Biochemist: The target is an ABM domain-containing protein from Venturiales: MSLDPNSLVYVVAQLKVAPGKLDEVLGGFTEMASKVEAGEPGCLSYQYFYNEKDGELAVFEIYKDMAAVEAHRNSEHFKEATGARSEGLFTEPPKFSILQRKGGFRRF

The starting antibody Fv, numbered sequentially along each chain, is: VH: QVHLEESGGGLVKPGGSLRLSCVASGFTFSDYDMSWIRQAPGKGLEWLSYINDEGLLISNADSMKGRFTISRDNARSSLYLQVHSLRVEDTAVYYCARDYQEGGRSYHAGDHWGQGTLVTVSS VL: QSALTQPPSASGTPGQRVTISCSGSSSKIRRYYVHWYQQLPGTAPKLLIYSNNKRPSGVPDRFSGSRSGTSASLAISGLRSEDEADYYCAAQNLFLFTSVFGTGTKVTVL

Structure prediction before any mutation:
């Protein structure tokens, strides 16, 4: 195993989905995740979750390093998703958190 | 009271370099995203660069890439802009601005600005 | 074009309503938060409107912002001599953390 979990970069993004737009948002994230998996070897995990009560979508991302984060944010698929396709889908600015792993375990 | 004070401007020849500073007081600097904006004499506002509260996410205007580098030192409540390879058209007042936030989310809206520091590029 | 387009000037007499438009590409206006700034001569800009139509504390309610399709608008009702200033719109890309200012509008009170 060449990757130390404590040296990785963990990102949480929190997005407020506009009323009635969830299916369109999820379709966009299906496409994003597929392109990230195919084109970003520095992105080790890219998962998205939804809290229906709060209308909030959370994206949990794991990268090898900050260079991989920058590569993601400069990618054509990121620029496309944050361009015209994002029109009217979210009600508030996204919140981004860059995190350091402090402990825990994972069975899978 | 929220206060931002820019410094480091002055007269410089084309091709020269300057380091601009912005010292913050009256708020917890490390909680806020920050930006640099400039205004040439008699002209409009031009956004230059953004840095998030942790100093890990940076965005630059396309025209400024490679010549301007934003950074911050949260322990010193200070924001910096390193400017290289200066040209006459870089002559401007340079402002730092604090981004408004609500609910932990930055709106990228300068809710407090400094007084500006003048950079004059002239041979 | 990187700057948002604003009329270069606007004017009115005291008590009138003045509106200032701000337009750009559809992707920049429709999905961006649009902010408005007032700049009095010789001073730094002051945030007047944020998030399309919200006023910071201390900004009079005669200033209002709106957004429709590919454009945004600032309205100044009950125009006063102290409103004579330059006004700038700005739009922020919510995901890339980039911003672009409008070209500016000089408001003259006649």
């Amino acid at each position: 195993m060449s990757l130390d979990p404590n040296s990785l970069v963990y990102v949480v993004a929190q997005l407020k989905v506009a009323p009635g737009k969830l299916d369109e948002v999820l379709g966009g994230f299906t496409e994003m995740a597929s392109k990230v998996e195919a084109g970003e070897p520095g992105c080790l995990s890219y998962q998205y979750f939804y809290n229906e009560k709060d209308g909030e979508l959370a994206v949990f991302e794991i990268y090898k390093d900050m260079a991989a984060v920058e590569a993601h944010r400069n990618s054509e698929h990121f620029k496309e998703a944050t361009g015209a396709r994002s029109e009217g889908l979210f009600t508030e600015p996204p919140k981004f958190s860059i995190l350091q792993r402090k402990g825990g375990f994972r069975r899978f | 009271q929220v206060h931002l004070e820019e410094s480091g401007g002055g007269l410089v020849k084309p091709g020269g370099s300057l380091r601009l500073s912005c010292v913050a007081s009256g708020f917890t600097f490390s909680d806020y995203d920050m930006s640099w904006i400039r205004q040439a004499p008699g002209k409009g506002l031009e956004w230059l660069s953004y840095i998030n509260d942790e100093g890990l996410l940076i965005s630059n205007a396309d025209s400024m890439k490679g010549r301007f580098t934003i950074s911050r030192d949260n322990a010193r409540s200070s924001l910096y802009l390193q400017v290289h390879s200066l040209r006459v058209e870089d002559t401007a007042v340079y402002y730092c601005a604090r981004d408004y936030q609500e609910g932990g989310r930055s709106y990228h809206a300068g809710d407090h600005w400094g007084q500006g520091t003048l950079v004059t590029v002239s041979s | 074009q990187s700057a948002l387009t604003q009329p270069p000037s606007a004017s009115g007499t005291p008590g009138q309503r003045v509106t200032i438009s701000c337009s750009g590409s559809s992707s920049k206006i429709r999905r961006y938060y649009v902010h408005w700034y007032q700049q009095l001569p010789g001073t730094a800009p002051k945030l007047l409107i944020y998030s399309n139509n919200k006023r910071p504390s201390g900004v009079p309610d005669r200033f209002s912002g709106s957004r429709s399709g590919t454009s945004a608008s600032l309205a100044i009702s009950g125009l006063r001599s102290e409103d004579e200033a330059d006004y700038y719109c700005a739009a922020q890309n919510l995901f890339l953390f980039t911003s672009v200012f409008g070209t500016g509008t000089k408001v003259t009170v006649l």

Structural biologist: All structures and outcomes here are computed by a prediction model, not measured in an assay.

Biochemist: What does VL Leu94Ile do in the first round?

Structural biologist: Leu94, in CDR-L3, rests against target Pro93. Predicted affinity holds steady. Isoleucine reaches target Pro94 too, but either side chain seems to suit this nonpolar loop. The starting design stays.

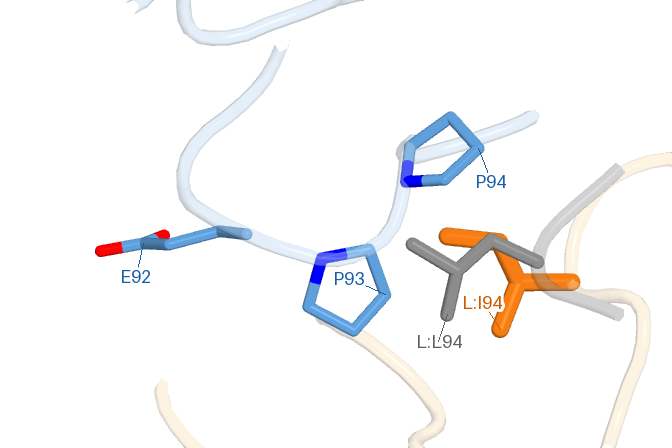
VL Leu94Ile near target Glu92, Pro93 and Pro94, with the old side chain gray, the new one orange and target residues blue. These views use one predicted model apiece and draw its polar contacts as dashes; the text goes by what most predictions agree on, which may be fewer bonds.

Biochemist: And VH Arg105Pro + VL Phe95Tyr?

Structural biologist: Arg105, in CDR-H3, forms salt bridges with target Glu56 and Glu92 and hydrogen-bonds to the backbone of Gln14 and Pro93. Phe95 nestles among target Leu15, Phe78, Thr82, Phe90 and Pro94. The pair underperforms in silico and is dropped. Proline loses those polar bonds, while tyrosine, whose hydroxyl may fit poorly in a greasy patch, trades target Leu15 and Phe90 for Phe96. Either could be responsible.

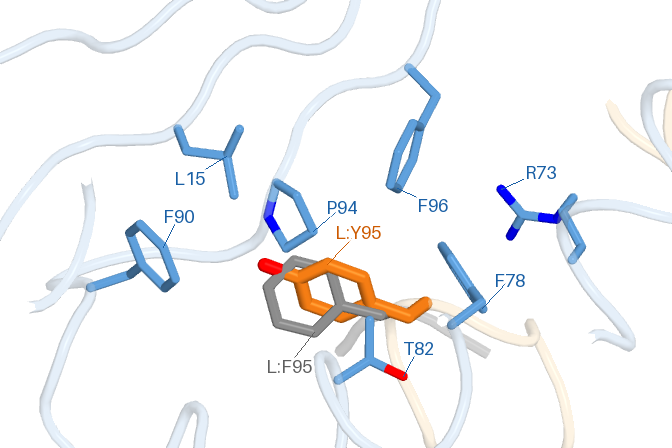
VL Phe95Tyr among target Leu15, Phe78, Thr82, Phe90 and Pro94.

Biochemist: What about VL Ser27Gly?

Structural biologist: Ser27, in CDR-L1, has no lasting contact with the target. The score is essentially unchanged, and glycine makes no steady contact either, so serine stays.

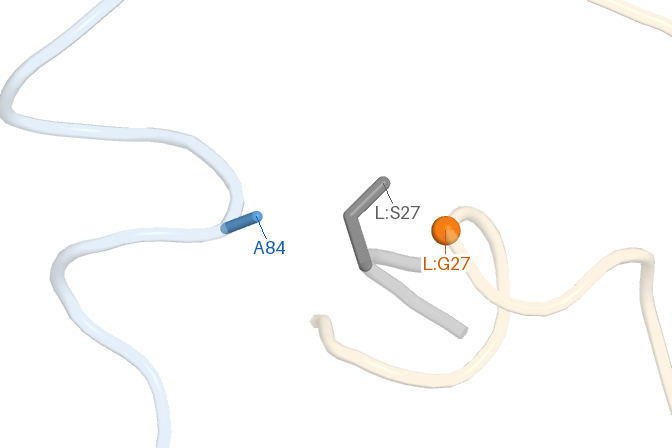
VL Ser27Gly with target Ala84.

Biochemist: How does VH Arg105Phe + Tyr107Val fare?

Structural biologist: Arg105 holds its polar network, and Tyr107 lies against target Pro93. This design is far less likely to bind, by the model, and is discarded. It cannot be placed on the target with confidence, so there are no new contacts to read. Losing arginine's charge pairing is a plausible cause, but the smaller residue at 107 may matter too.

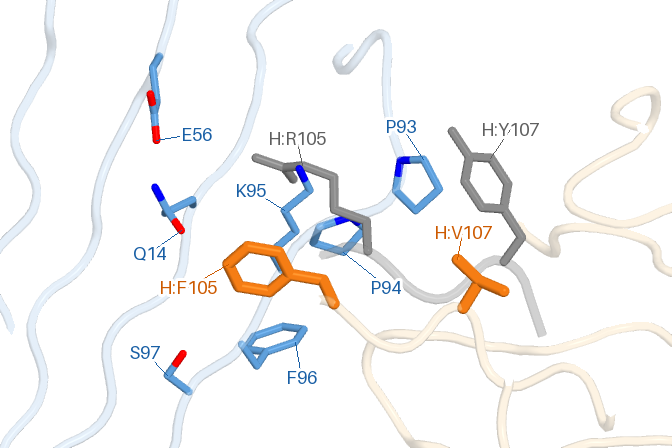
VH Arg105Phe + Tyr107Val near target Gln14, Glu56, Pro93 and Lys95.

Biochemist: What happens with VL Ser27Arg?

Structural biologist: This again replaces a serine that has no target partner. The design performs about equally in silico. Even the long arginine finds nothing to hold, and it is not adopted.

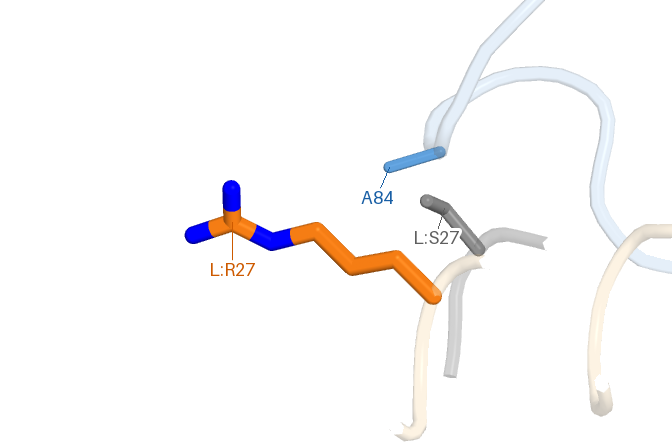
VL Ser27Arg with target Ala84.

Biochemist: And VL Leu96Gln?

Structural biologist: Leu96, in CDR-L3, leans on Phe78 in a target helix. The modelled interaction gets stronger, making this the best design so far. Glutamine gives up that contact but hydrogen-bonds to target Thr82 and the Lys79 backbone. VL Asn93 also gains a bond to the Thr82 backbone, while VH Arg105 stops touching target Lys16. The helix apparently offers polar partners that leucine cannot use.

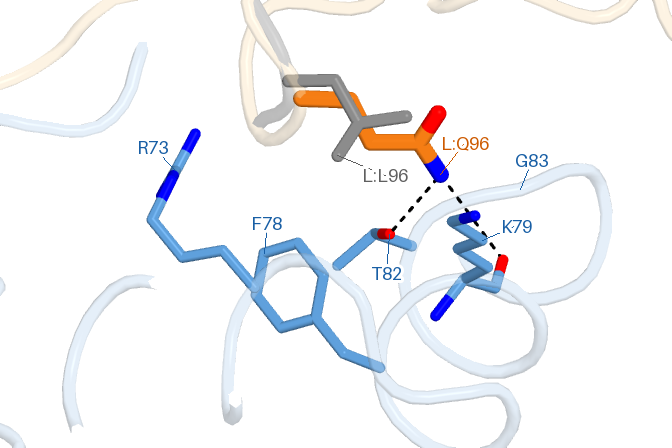
VL Leu96Gln beside target Phe78, Lys79 and Thr82.

Biochemist: With Gln96 in place, what does VL Ser27Asp do?

Structural biologist: The serine still sits clear of the target. Predicted affinity neither rises nor falls appreciably. Aspartate only grazes target Ala84, suggesting that this position is too peripheral for charge to matter. Serine remains.

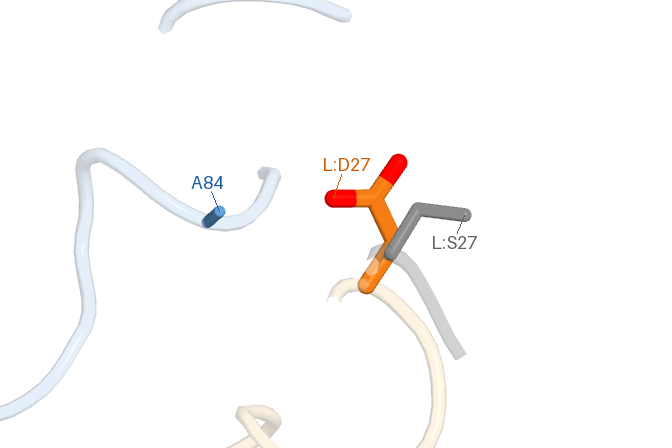
VL Ser27Asp with target Ala84.

Biochemist: What about VL Tyr33Phe + Leu94Ile?

Structural biologist: In the best design so far, Tyr33 of CDR-L1 touches target Pro93, and Leu94 touches Pro93 and Pro94. The pair is superior by the score, and both changes carry forward. Phe33 spreads across target Thr91, Glu92 and Pro93, while Ile94 keeps both prolines. Among other shifts, VH Leu57 reaches target Phe96 and VL Arg31 reaches Ala84. Removing the hydroxyl may let the ring settle more closely on the loop. Ile94 alone was neutral, but in a different background, so the credit cannot be divided with certainty.

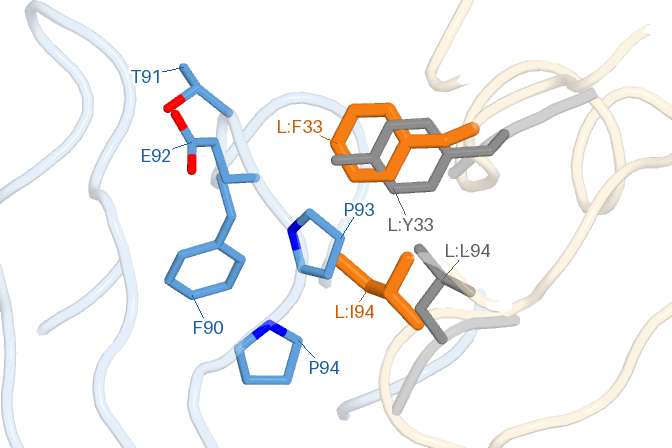
VL Tyr33Phe + Leu94Ile along target Thr91, Glu92, Pro93 and Pro94.

Biochemist: How about VL Arg31Lys + Phe95Val?

Structural biologist: Arg31, in CDR-L1, hydrogen-bonds to the backbone of target Gly83 and Ala84 and touches Glu87. Phe95 contacts target Leu15, Thr82, Phe90 and Pro94. Predicted affinity falls sharply, so neither change is kept. Lysine loses the hydrogen bonds. Valine retains target Thr82 and picks up Phe78, but no longer reaches Leu15, Phe90 or Pro94. An underfilled hydrophobic patch is a likely explanation, though the two changes are not separated.

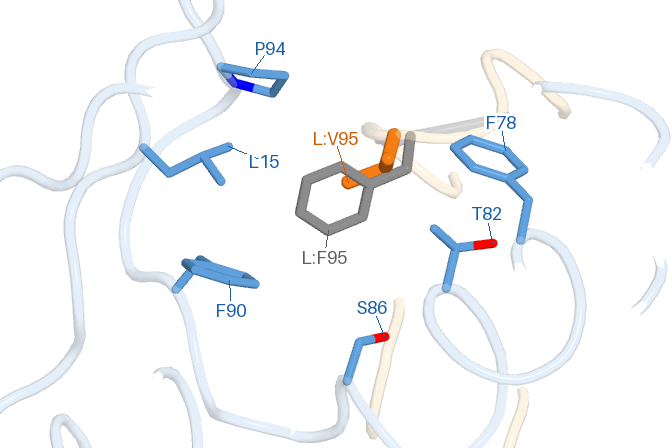
VL Phe95Val among target Leu15, Phe78, Thr82, Phe90 and Pro94.

Biochemist: And VL Arg31Gly?

Structural biologist: That removes the same arginine from target Gly83, Ala84 and Glu87. The design outperforms the best design so far in silico and takes its place. The Gly31 backbone hydrogen-bonds to target Glu87, and VL Arg67, in the framework, takes over a salt bridge to that glutamate from VL Arg30. Arg30 now touches target Ala84, while VL Phe33 slips off Glu92. Shedding the long side chain probably lets the neighbors rearrange around Glu87. Since arginine is dispensable here, suspicion in the previous round leans toward Val95.

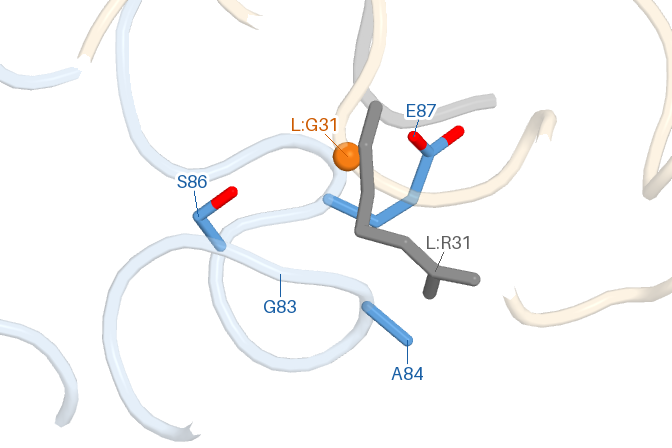
VL Arg31Gly near target Gly83, Ala84, Ser86 and Glu87.

Biochemist: What does VL Phe97Trp do?

Structural biologist: Phe97, in CDR-L3, lies against target Arg73. The design is about as likely to bind, by the model. Tryptophan also reaches target Phe96, and VH Leu57 meets Met66, yet these added contacts bring no clear benefit. Phenylalanine stays.

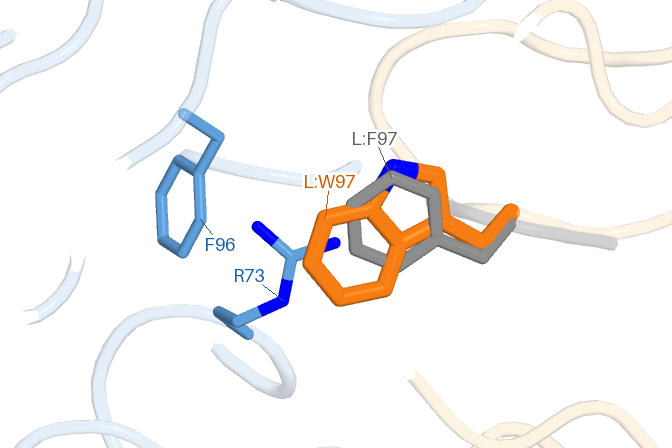
VL Phe97Trp beside target Arg73 and Phe96.

Biochemist: And VL Phe97Tyr?

Structural biologist: The ring being replaced is again the one on target Arg73. The modelled interaction is much the same, so the change is set aside. Tyrosine preserves the contact, suggesting that any of these aromatic faces can lie against the arginine.

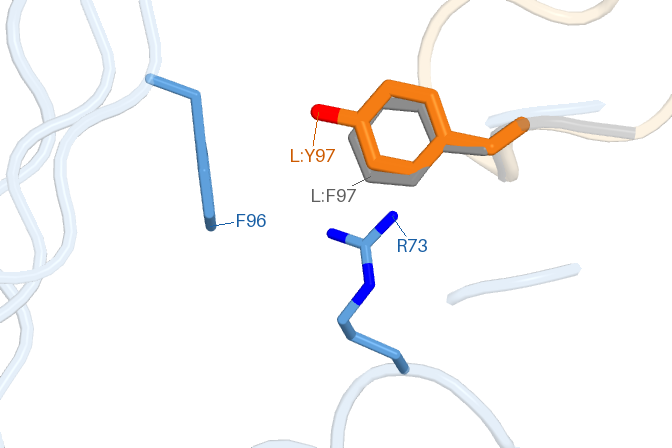
VL Phe97Tyr beside target Arg73 and Phe96.

Biochemist: What about VL Pro56Ala?

Structural biologist: Pro56, in CDR-L2, lies away from the target. The two designs are comparable by the score. Alanine is equally out of reach, and proline is retained.

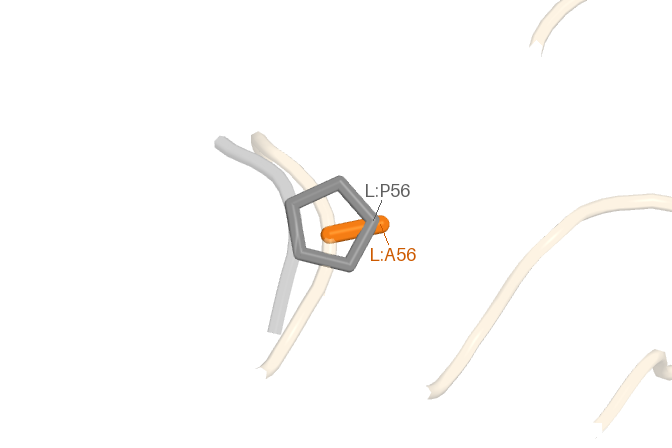
VL Pro56Ala, with no target residue close enough to draw.

Biochemist: And VH Gln101Leu?

Structural biologist: Gln101 belongs to CDR-H3 but makes no stable target contact. Predicted affinity stays level, and glutamine is kept. Leucine does not engage the target either. Target Glu92 switches its salt bridge from VL Lys54 to VH Arg105, apparently an even trade.

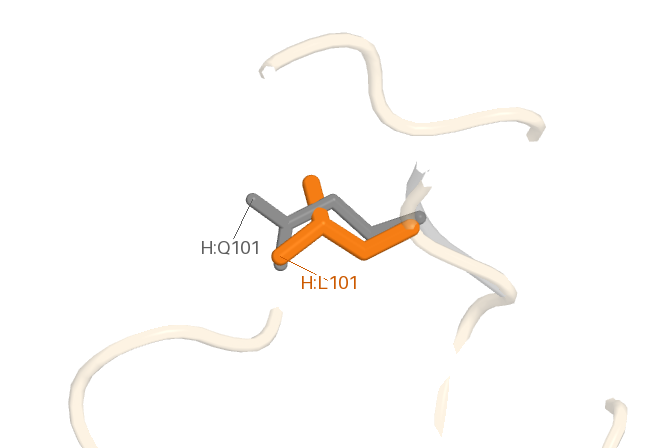
VH Gln101Leu, with no target residue close enough to draw.

Biochemist: Which design is best overall?

Structural biologist: The one carrying VL Arg31Gly + Tyr33Phe + Leu94Ile + Leu96Gln. It is far superior to the start by the score, and its interface is predicted with confidence.

Its sequence is: VH: QVHLEESGGGLVKPGGSLRLSCVASGFTFSDYDMSWIRQAPGKGLEWLSYINDEGLLISNADSMKGRFTISRDNARSSLYLQVHSLRVEDTAVYYCARDYQEGGRSYHAGDHWGQGTLVTVSS VL: QSALTQPPSASGTPGQRVTISCSGSSSKIRGYFVHWYQQLPGTAPKLLIYSNNKRPSGVPDRFSGSRSGTSASLAISGLRSEDEADYYCAAQNIFQFTSVFGTGTKVTVL

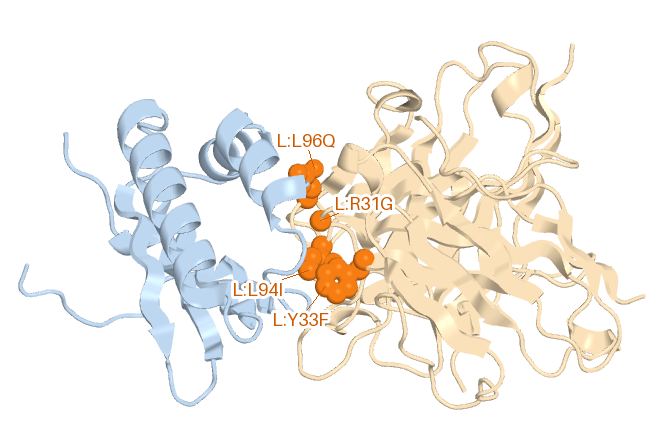
The final complex, with the target pale blue, the binder pale orange and side chains that differ from the start as orange spheres.

Biochemist: So what does this target want from a binder?

Structural biologist: The predictions favor a hydrophobic center with polar bonds around it. VL Phe95 fills the patch formed by target Leu15, Phe90 and Pro94, while VL Ile94 and VH Tyr107 cover Pro93, and VH Leu56 and Leu57 meet target Ile98. Phenylalanine is part of the favored design at VL 33, and any of the three aromatics tried serves at VL 97, against target Arg73.

Around that center, the model prefers glutamine at VL 96 for hydrogen bonds to the target helix at Lys79 and Thr82, and glycine at VL 31 beside target Glu87. Positive side chains meet the target's glutamates: VH Arg105 pairs with Glu56, VL Arg67 with Glu87 and VL Lys54 with Glu92.

The predictions argue against replacing VH Arg105 with a nonpolar residue, or shrinking VL Phe95 or adding a hydroxyl to it, although each warning rests on paired changes. They show little to gain from the changes tried at VL 27, VL 56 and VH 101, which lie outside the main contact surface.